Nanobody mutations against a Hymenolepis diminuta DUF7041 protein

A phenylalanine sits on a helix of the target, between a lysine and a leucine on neighbouring turns, where polar and greasy surface meet. The target is a DUF7041 domain-containing protein from Hymenolepis diminuta, possibly a single domain of it, and the binder is a 117-residue nanobody. Every structure and every effect of a mutation described here is computed, not measured.

Target sequence: MSNESELAVNAVVAPITYPILDPRNPYVWFRQVEKIWRLRVISKQKTMFQHVLSALSIVVAAQVIDIVDKAPEDKFYDTLKRAVISRLFDS

Starting nanobody: QVQLQESGGGLVQPGGSLRLSCAASGSDSSYDLAGWYRQAPGKQREPVAISIPEGLTLYAEPVKGRFTISRDNAQNKVYLQMNSLKPEDTAVYYCWLFQLNSGTRSWGQGTQVTVSS

Co-folded model of the target and the binder:
């Protein structure tokens, strides 16, 4: 007889699927992502920084990493957000 | 403070495989981000792969599906598995680490990869 054992409580938060970043309106994207984080109780700058990096192209991610070099850890997301908006809006 | 040493480069025929290794040593060799750049003769360095914590990765379009970055945090090593190699992959490959707690990026010395028949 098959045994349909129920899964253990998933301690890993379900993978977050972020919306596709539209370079013409990065403010809307950040607002959507920040709402997801608020609902998931994600507030660490380092975690938010890493999640945003994973949504970027490698070229943009590499450029952003160069910009946040030597930024304080508690400012990584704020620095990243400013840099992404500046590069996408001005280009 | 962190010293990086690449290994695993060499001469390989088109369609072959290589596994690059990057070993970190020094007094504080922990890291958050790791990646690989490459530089072909007469060209600027370009990003190849980035490893982000929690198993997240980014790849340059020309290498997607062929290259895989991975890391062994217990041994402080970063790897680049390169499959289906092409002549245009010929370059010096540099690993790098980024430590978020200090905002410091460290670079390796590079290892040559040559893909030719």
């Amino acid at each position: 007889m098959s045994n349909e054992s129920e899964l253990a409580v998933n301690a890993v938060v379900a993978p977050i699927t972020y919306p596709i970043l539209d370079p013409r309106n990065p403010y809307v994207w950040f607002r959507q992502v920040e709402k997801i984080w608020r609902l998931r109780v994600i507030s660490k700058q380092k975690t938010m920084f890493q999640h945003v990096l994973s949504a970027l192209s490698i070229v943009v991610a590499a450029q952003v990493i160069d910009i946040v070099d030597k930024a304080p850890e508690d400012k990584f997301y704020d620095t990243l957000k400013r840099a992404v908006i500046s590069r996408l809006f001005d280009s | 403070q962190v010293q990086l040493q690449e290994s695993g480069g060499g001469l390989v025929q088109p369609g072959g495989s290589l596994r690059l290794s990057c070993a970190a040593s020094g007094s504080d060799s922990s890291y958050d981000l790791a990646g690989w750049y490459r530089q072909a003769p007469g060209k600027q360095r370009e990003p190849v792969a980035i490893s982000i914590p929690e198993g997240l990765t980014l790849y340059a379009e020309p290498v997607k599906g062929r290259f895989t970055i991975s890391r062994d945090n217990a041994q402080n090593k970063v790897y680049l598995q390169m499959n289906s190699l092409k002549p245009e992959d010929t370059a010096v490959y540099y690993c790098w680490l980024f430590q978020l707690n200090s905002g410091t990026r460290s670079w390796g010395q590079g290892t040559q990869v040559t893909v030719s028949s």

Numbering runs sequentially along each chain, not by an antibody scheme. Target residues are always labelled as such, and all others belong to the binder. Each design is built on, and compared with, the best so far, called the working design.

At the start, CDR1 L33 touches that phenylalanine, target F49, while D32 pairs with target K46. CDR2 lies along the target's Q50 to I58 stretch, and CDR3 reaches target I65, D66, D69 and F76.

Design 1. L33→M/L58→K/G103→N seems to hurt predicted binding and is dropped. In the starting design, L33 rests on target F49, L53 and I65, CDR2 L58 lies against target S54 and I58, and CDR3 G103 grazes target D69. The variant has no reliable pose, so its contacts are unknown. A charged lysine beside the target's isoleucine is a plausible cost, but the three mutations cannot be separated.

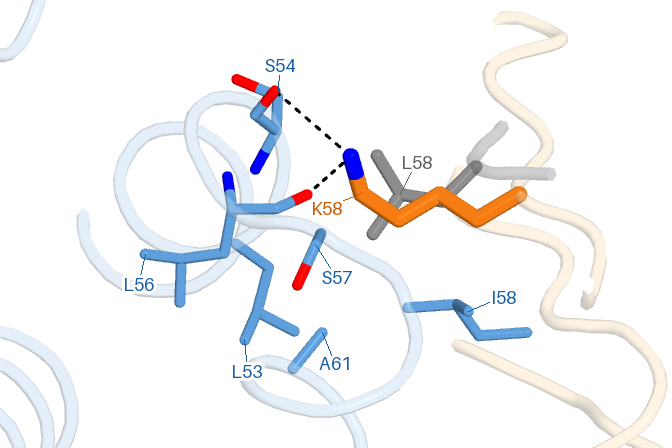
L58→K near target L53, S54 and I58, with the old side chain gray, the new one orange and target residues blue. Only one of the repeated predictions is pictured each time, with dashes for its possible hydrogen bonds; the text goes by what most predictions agree on, which may be fewer bonds.

Design 2. The D32→E/I52→W change seems to hurt badly in the prediction, and is not kept. The model cannot place this variant with confidence. Glutamate preserves the charge that D32 offers target K46 but reaches farther, and tryptophan is much bulkier than the CDR2 isoleucine seated against target Q50, L53 and S54. Either could overfill its place on the helix.

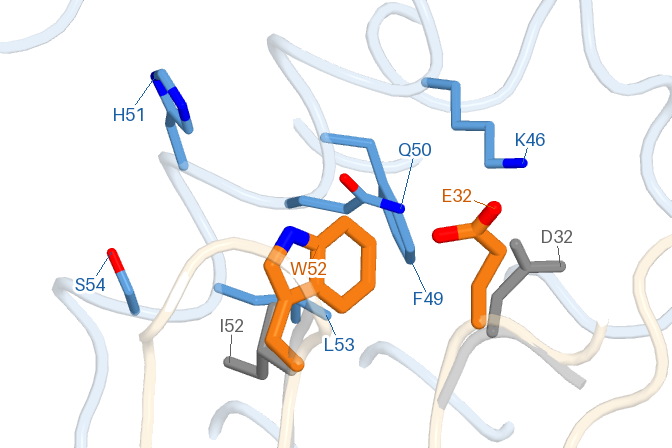
I52→W/D32→E, laid onto the earlier design's pose, with target K46, F49, Q50, L53 and S54.

Design 3. The I52→Q/L100→M variant is predicted to bind the target about as well. Q52 only brushes the three residues that isoleucine sat against, and P53 loses target Q50. In CDR3, M100 keeps leucine's contacts with target K46 and F76 and adds target F49 and Q50. A gain in one loop may offset a loss in the other, or both may matter little. The working design is unchanged.

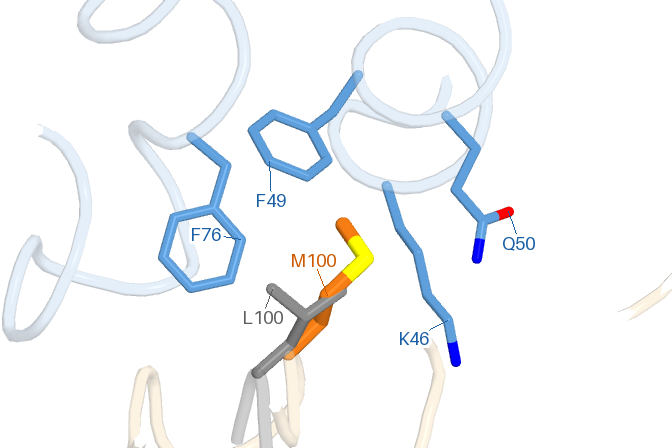
L100→M with target K46, F49, Q50 and F76.

Design 4. With D32→L/Y59→H/G103→D, the predicted grip on the target loosens sharply, and the mutations are discarded. No dependable pose emerges. Leucine cannot form D32's salt bridge with target K46, and D103 puts an acid where glycine skimmed the acidic target D69. Both are credible penalties. Y59, in CDR2, has only marginal contact with target I58 to lose.

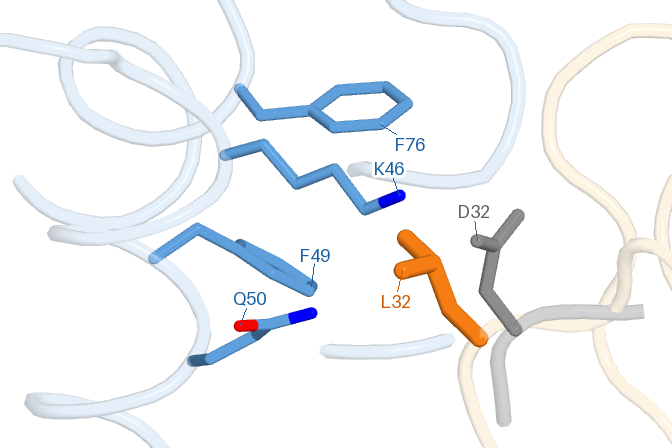
D32→L with target K46, F49, Q50 and F76.

Design 5. Against the working design, G55→D/L56→S/L100→F comes out better in predicted binding. F100 touches target Q45 and F49 as well as K46 and F76, so its ring plausibly fills the space by the two target phenylalanines more fully than leucine. In CDR2, S56 replaces a nonpolar contact with a hydrogen bond to target S54, which L58 stops touching. Position 55 has no consistent contact before or after. The credit cannot be divided, and all three mutations enter the working design.

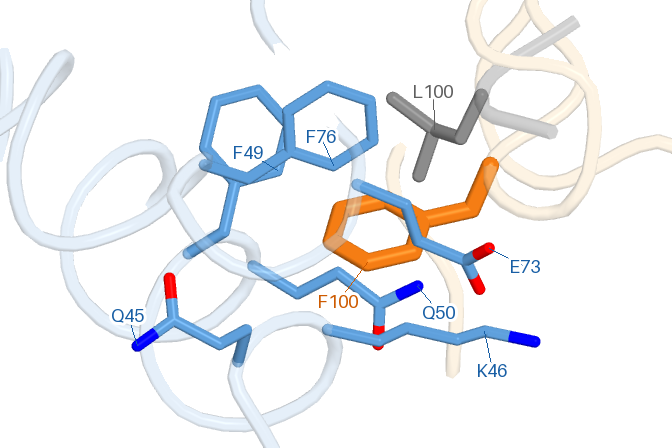
L100→F with target Q45, K46, F49 and F76.

Design 6. For this binder, D32→G/Y59→K/F98→S greatly hinders predicted binding and is set aside. G32 gives up the salt bridge to target K46, while K59 stays as peripheral as tyrosine. In CDR3, S98 hydrogen-bonds to target D69 but loses the ring's contact with target F76. L33 also leaves target F49, P53 leaves target Q50, and R105 loses a backbone hydrogen bond to target D69. The new polar bond appears too little to repay these losses.

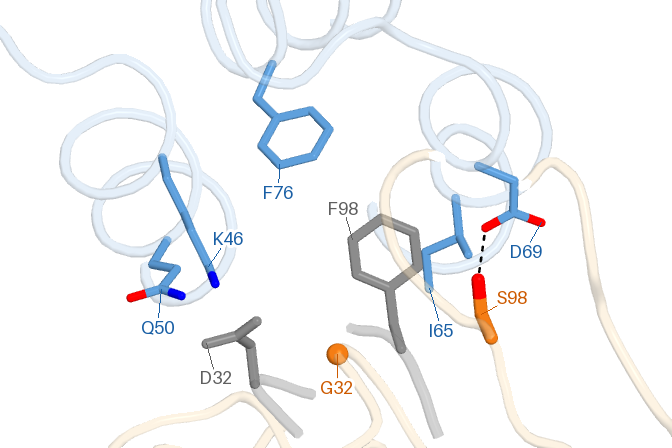
F98→S/D32→G with target K46, I65, D69 and F76.

Design 7. F100→M/N101→S seems not to matter for predicted binding, so the working design stands. M100 retains target K46, F49 and F76 and trades target Q45 for Q50. Residue 101 just skims target E73 in either form. Position 100 apparently needs no aromatic ring, since a long, flexible, nonpolar chain covers much the same surface.

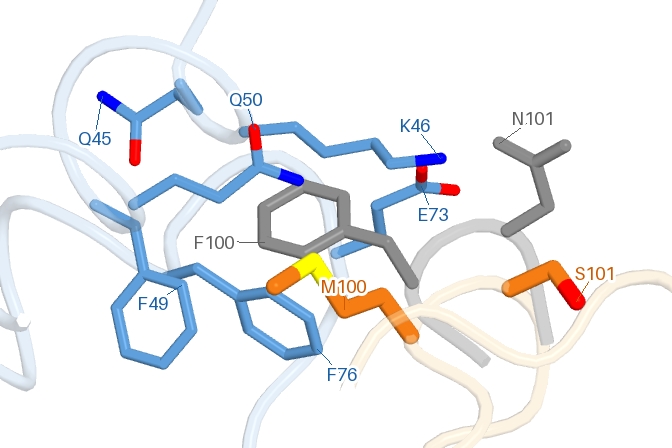
F100→M/N101→S with target Q45, K46, F49, Q50, E73 and F76.

Design 8. The W96→L/G103→R change seems to help predicted binding, and both mutations are carried forward. Where glycine hardly met target D69 and F76, R103 lies along target K70, E73 and F76, hydrogen-bonds to target Q45 and pairs backbone to backbone with target K70. At the base of CDR3, L96 loses tryptophan's contact with target I65. F98 shifts from target F76 to target F49 and I65, and framework Y37 gains target A62. Arginine's reach is the obvious explanation, but the smaller residue at 96 may also let the interface settle.

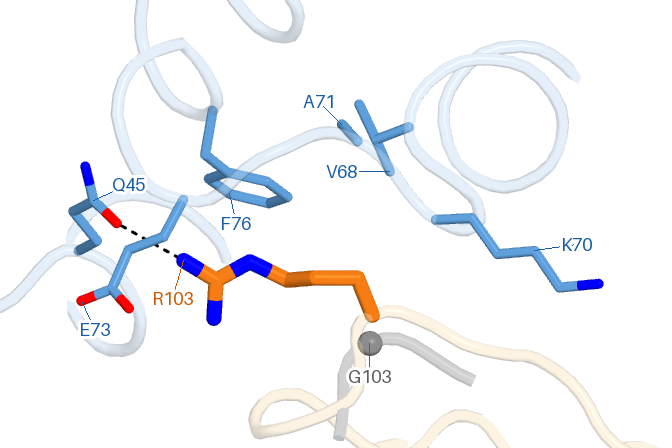
G103→R with target Q45, K70, E73 and F76.

Design 9. The I50→F/L58→A/R105→I variant is predicted to bind the target far worse and is abandoned. Its pose is uncertain. In the working design, CDR2 I50 and L58 both cover target I58, and the mutations enlarge one while cutting back the other. Isoleucine at 105 also cannot make arginine's salt bridges to target D66 and D69, probably a serious loss for CDR3.

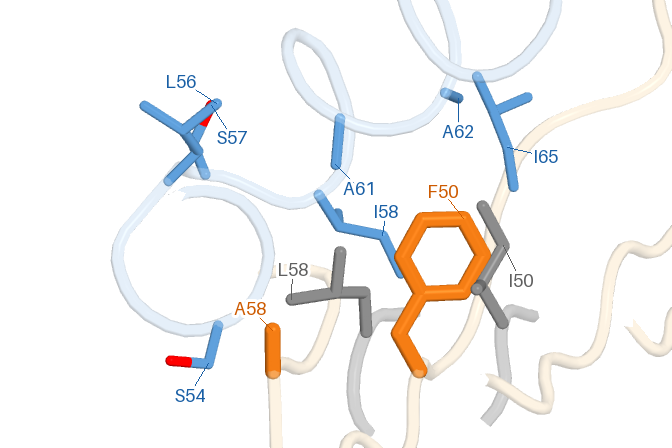
I50→F/L58→A with target S54, I58, A62 and I65.

Design 10. The modelled grip of the S56→R/F100→M/S102→R variant loosens, and it is not adopted. R56 still hydrogen-bonds to target S54, and CDR3 R102 finds no lasting partner. N101 gains a hydrogen bond to target K46, but L33 and F98 both leave target F49, and R103 loses its bond to target Q45. M100 makes the same contacts as in design 7, where it was tolerated, so suspicion falls more on the two added arginines.

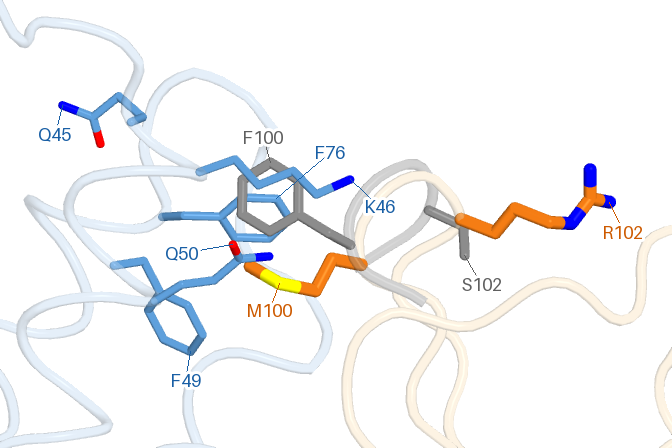
F100→M/S102→R with target Q45, K46, F49, Q50 and F76.

Design 11. Set beside the working design, L33→T/R103→K/R105→S comes out far worse in predicted binding and goes no further. T33 leaves target F49 and L53 and hardly reaches target I65. S105 has no stable contact, so both salt bridges to the target's aspartates disappear. K103 merely brushes target K70, which suggests that positive charge alone does not reproduce arginine's broad hydrogen-bonding tip, although the other two mutations could also have displaced it.

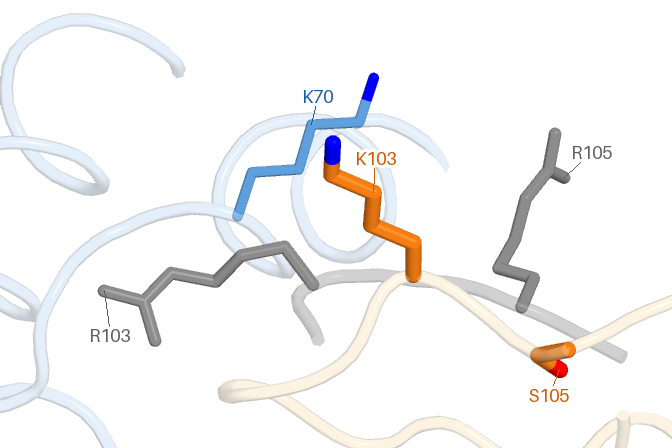
R103→K/R105→S near target K70, with the old binder laid onto the new pose.

Design 12. For this binder, I52→Y/S56→Q/L58→F strongly hinders predicted binding, and the working design stays. All three CDR2 side chains grow, facing the target surface from Q50 to I58, and the model finds no convincing placement. Crowding is a reasonable guess. Like design 2, this variant puts a large ring at 52, though neither tests that mutation alone.

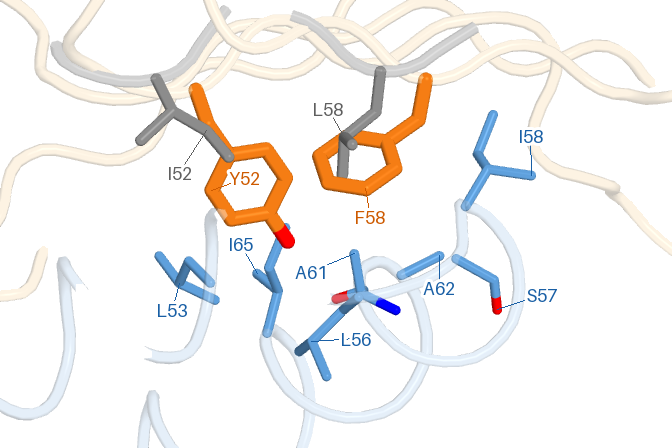
I52→Y/L58→F with target L53, S57, I58 and A61.

Design 13. P53→T/F98→L/F100→M seems to make little difference to predicted binding and is not taken up. T53 keeps proline's contact with target Q50. L98 holds target I65 and exchanges target F49 for V68, while M100 covers target K46, F49, Q50, V68 and F76. L33 loses all three of its partners, but I50 gains target I65, and I52 and R103 add hydrogen bonds involving backbone atoms. The nonpolar patch seems to accept more than one arrangement of greasy side chains.

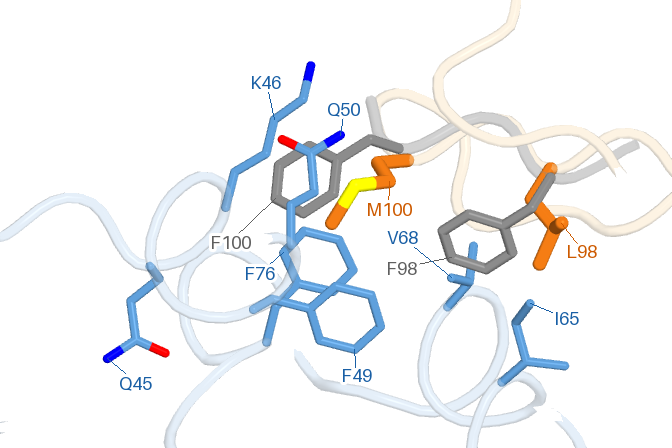
F100→M/F98→L with target K46, F49, I65, V68 and F76.

Design 14. The D32→N/I50→E/F100→G change seems to do heavy damage to predicted binding and is dropped. There is no trustworthy pose to inspect. N32 lacks the charge that pairs with target K46, E50 brings an acid to the nonpolar target I58, and G100 removes the ring lying against target F49 and F76. Any of these could account for the result.

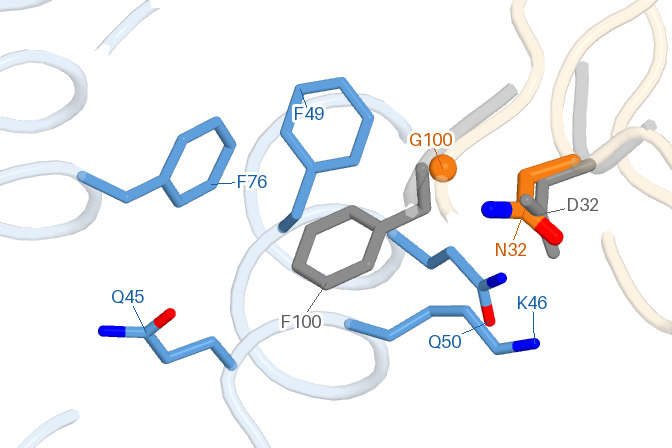
F100→G/D32→N, laid onto the earlier design's pose, with target Q45, K46, F49 and F76.

Design 15. The L58→V/F100→E/R103→N variant is expected to bind the target much more weakly and is discarded. Its position on the target is unresolved. Valine offers less reach toward target I58, and asparagine is probably too short to span target Q45, K70 and E73 as arginine does. E100 might pair with target K46, but it would also place a charge against two target phenylalanines.

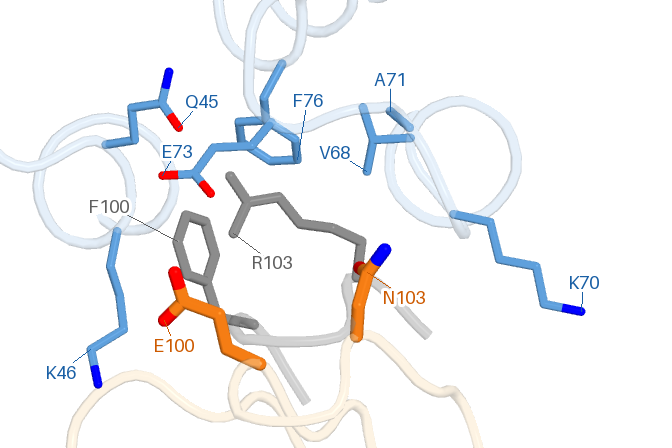
R103→N/F100→E, laid onto the earlier design's pose, with target Q45, K46, K70, E73 and F76.

Design 16. With F100→L/R103→S, the predicted grip loosens greatly, and neither mutation is kept. L100 retains target F49 and F76 but not target Q45 or K46. S103 only grazes target K70, giving up arginine's hydrogen bonds. N101 picks up target F76 and a backbone bond to target D69, yet L33 and F98 slip off target F49, and Y37 off target A62. Shortening both residues seems to unseat contacts well beyond them.

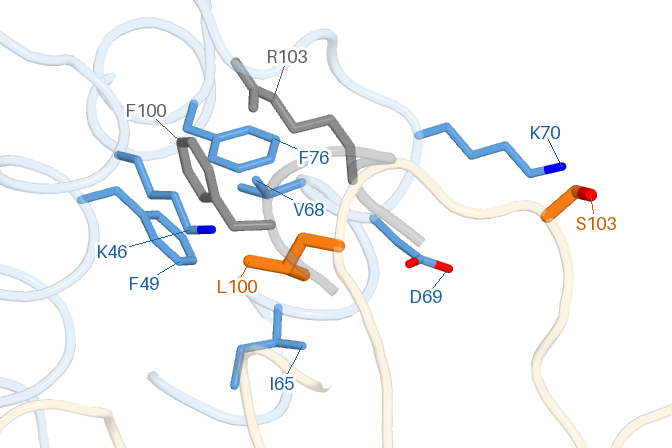
F100→L/R103→S with target K46, F49, K70 and F76.

Design 17. Compared with the working design, F98→S/S102→N comes out far worse in predicted binding and is not retained. S98 abandons target F49 and only skims target I65 and D69. L33 loses target F49 and L53, and I52 loses target Q50. Position 102 has no steady partner either way, so the serine at 98 is the likelier cause. Together with designs 6 and 13, this suggests that the position needs nonpolar bulk, which leucine can also supply.

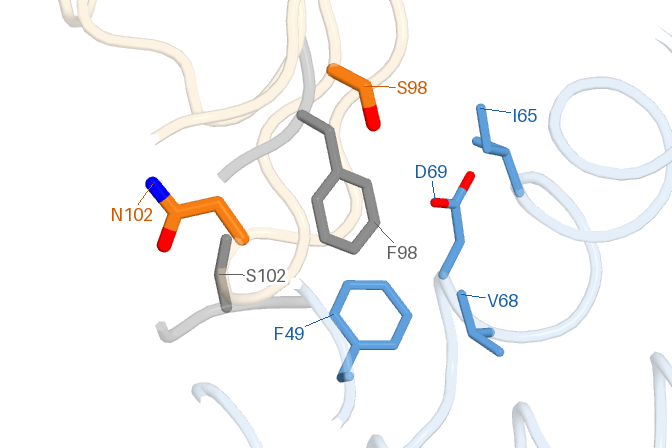
F98→S/S102→N with target F49, I65, V68 and D69.

The best overall is design 8, which carries G55→D/L56→S/W96→L/L100→F/G103→R. It is predicted to bind far better than the starting nanobody, with moderate confidence in the modelled interface.

Final nanobody: QVQLQESGGGLVQPGGSLRLSCAASGSDSSYDLAGWYRQAPGKQREPVAISIPEDSTLYAEPVKGRFTISRDNAQNKVYLQMNSLKPEDTAVYYCLLFQFNSRTRSWGQGTQVTVSS

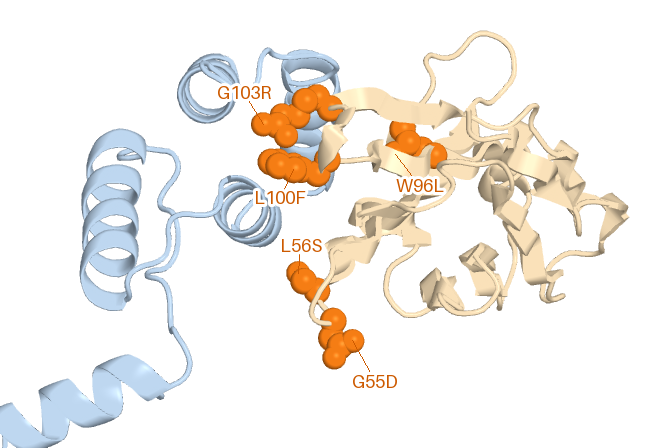
The whole final complex, with the target pale blue, the binder pale orange and the side chains that differ from the start as orange spheres.

The predictions favor a binder that covers the target's nonpolar patch at F49, L53, I65 and F76 and meets the polar residues around it. The patch suits sizeable hydrophobic side chains: phenylalanine or methionine at 100 and phenylalanine or leucine at 98, with L33 alongside. Around the edge, the favored designs keep D32 for target K46, R105 for target D66 and D69, and R103 reaching target Q45, K70 and E73. In CDR2, they keep medium aliphatic residues at 50 and 58 over target I58, isoleucine at 52 (glutamine is tolerated alongside M100), and serine at 56 bonded to target S54.

The predictions disfavor large rings at 50, 52 and 58, charges facing target I58, and small or polar residues at 98 and 100. They also go against replacing D32, R105 or, once present, R103. Because the mutations always come in groups, these preferences are inferences from recurring patterns.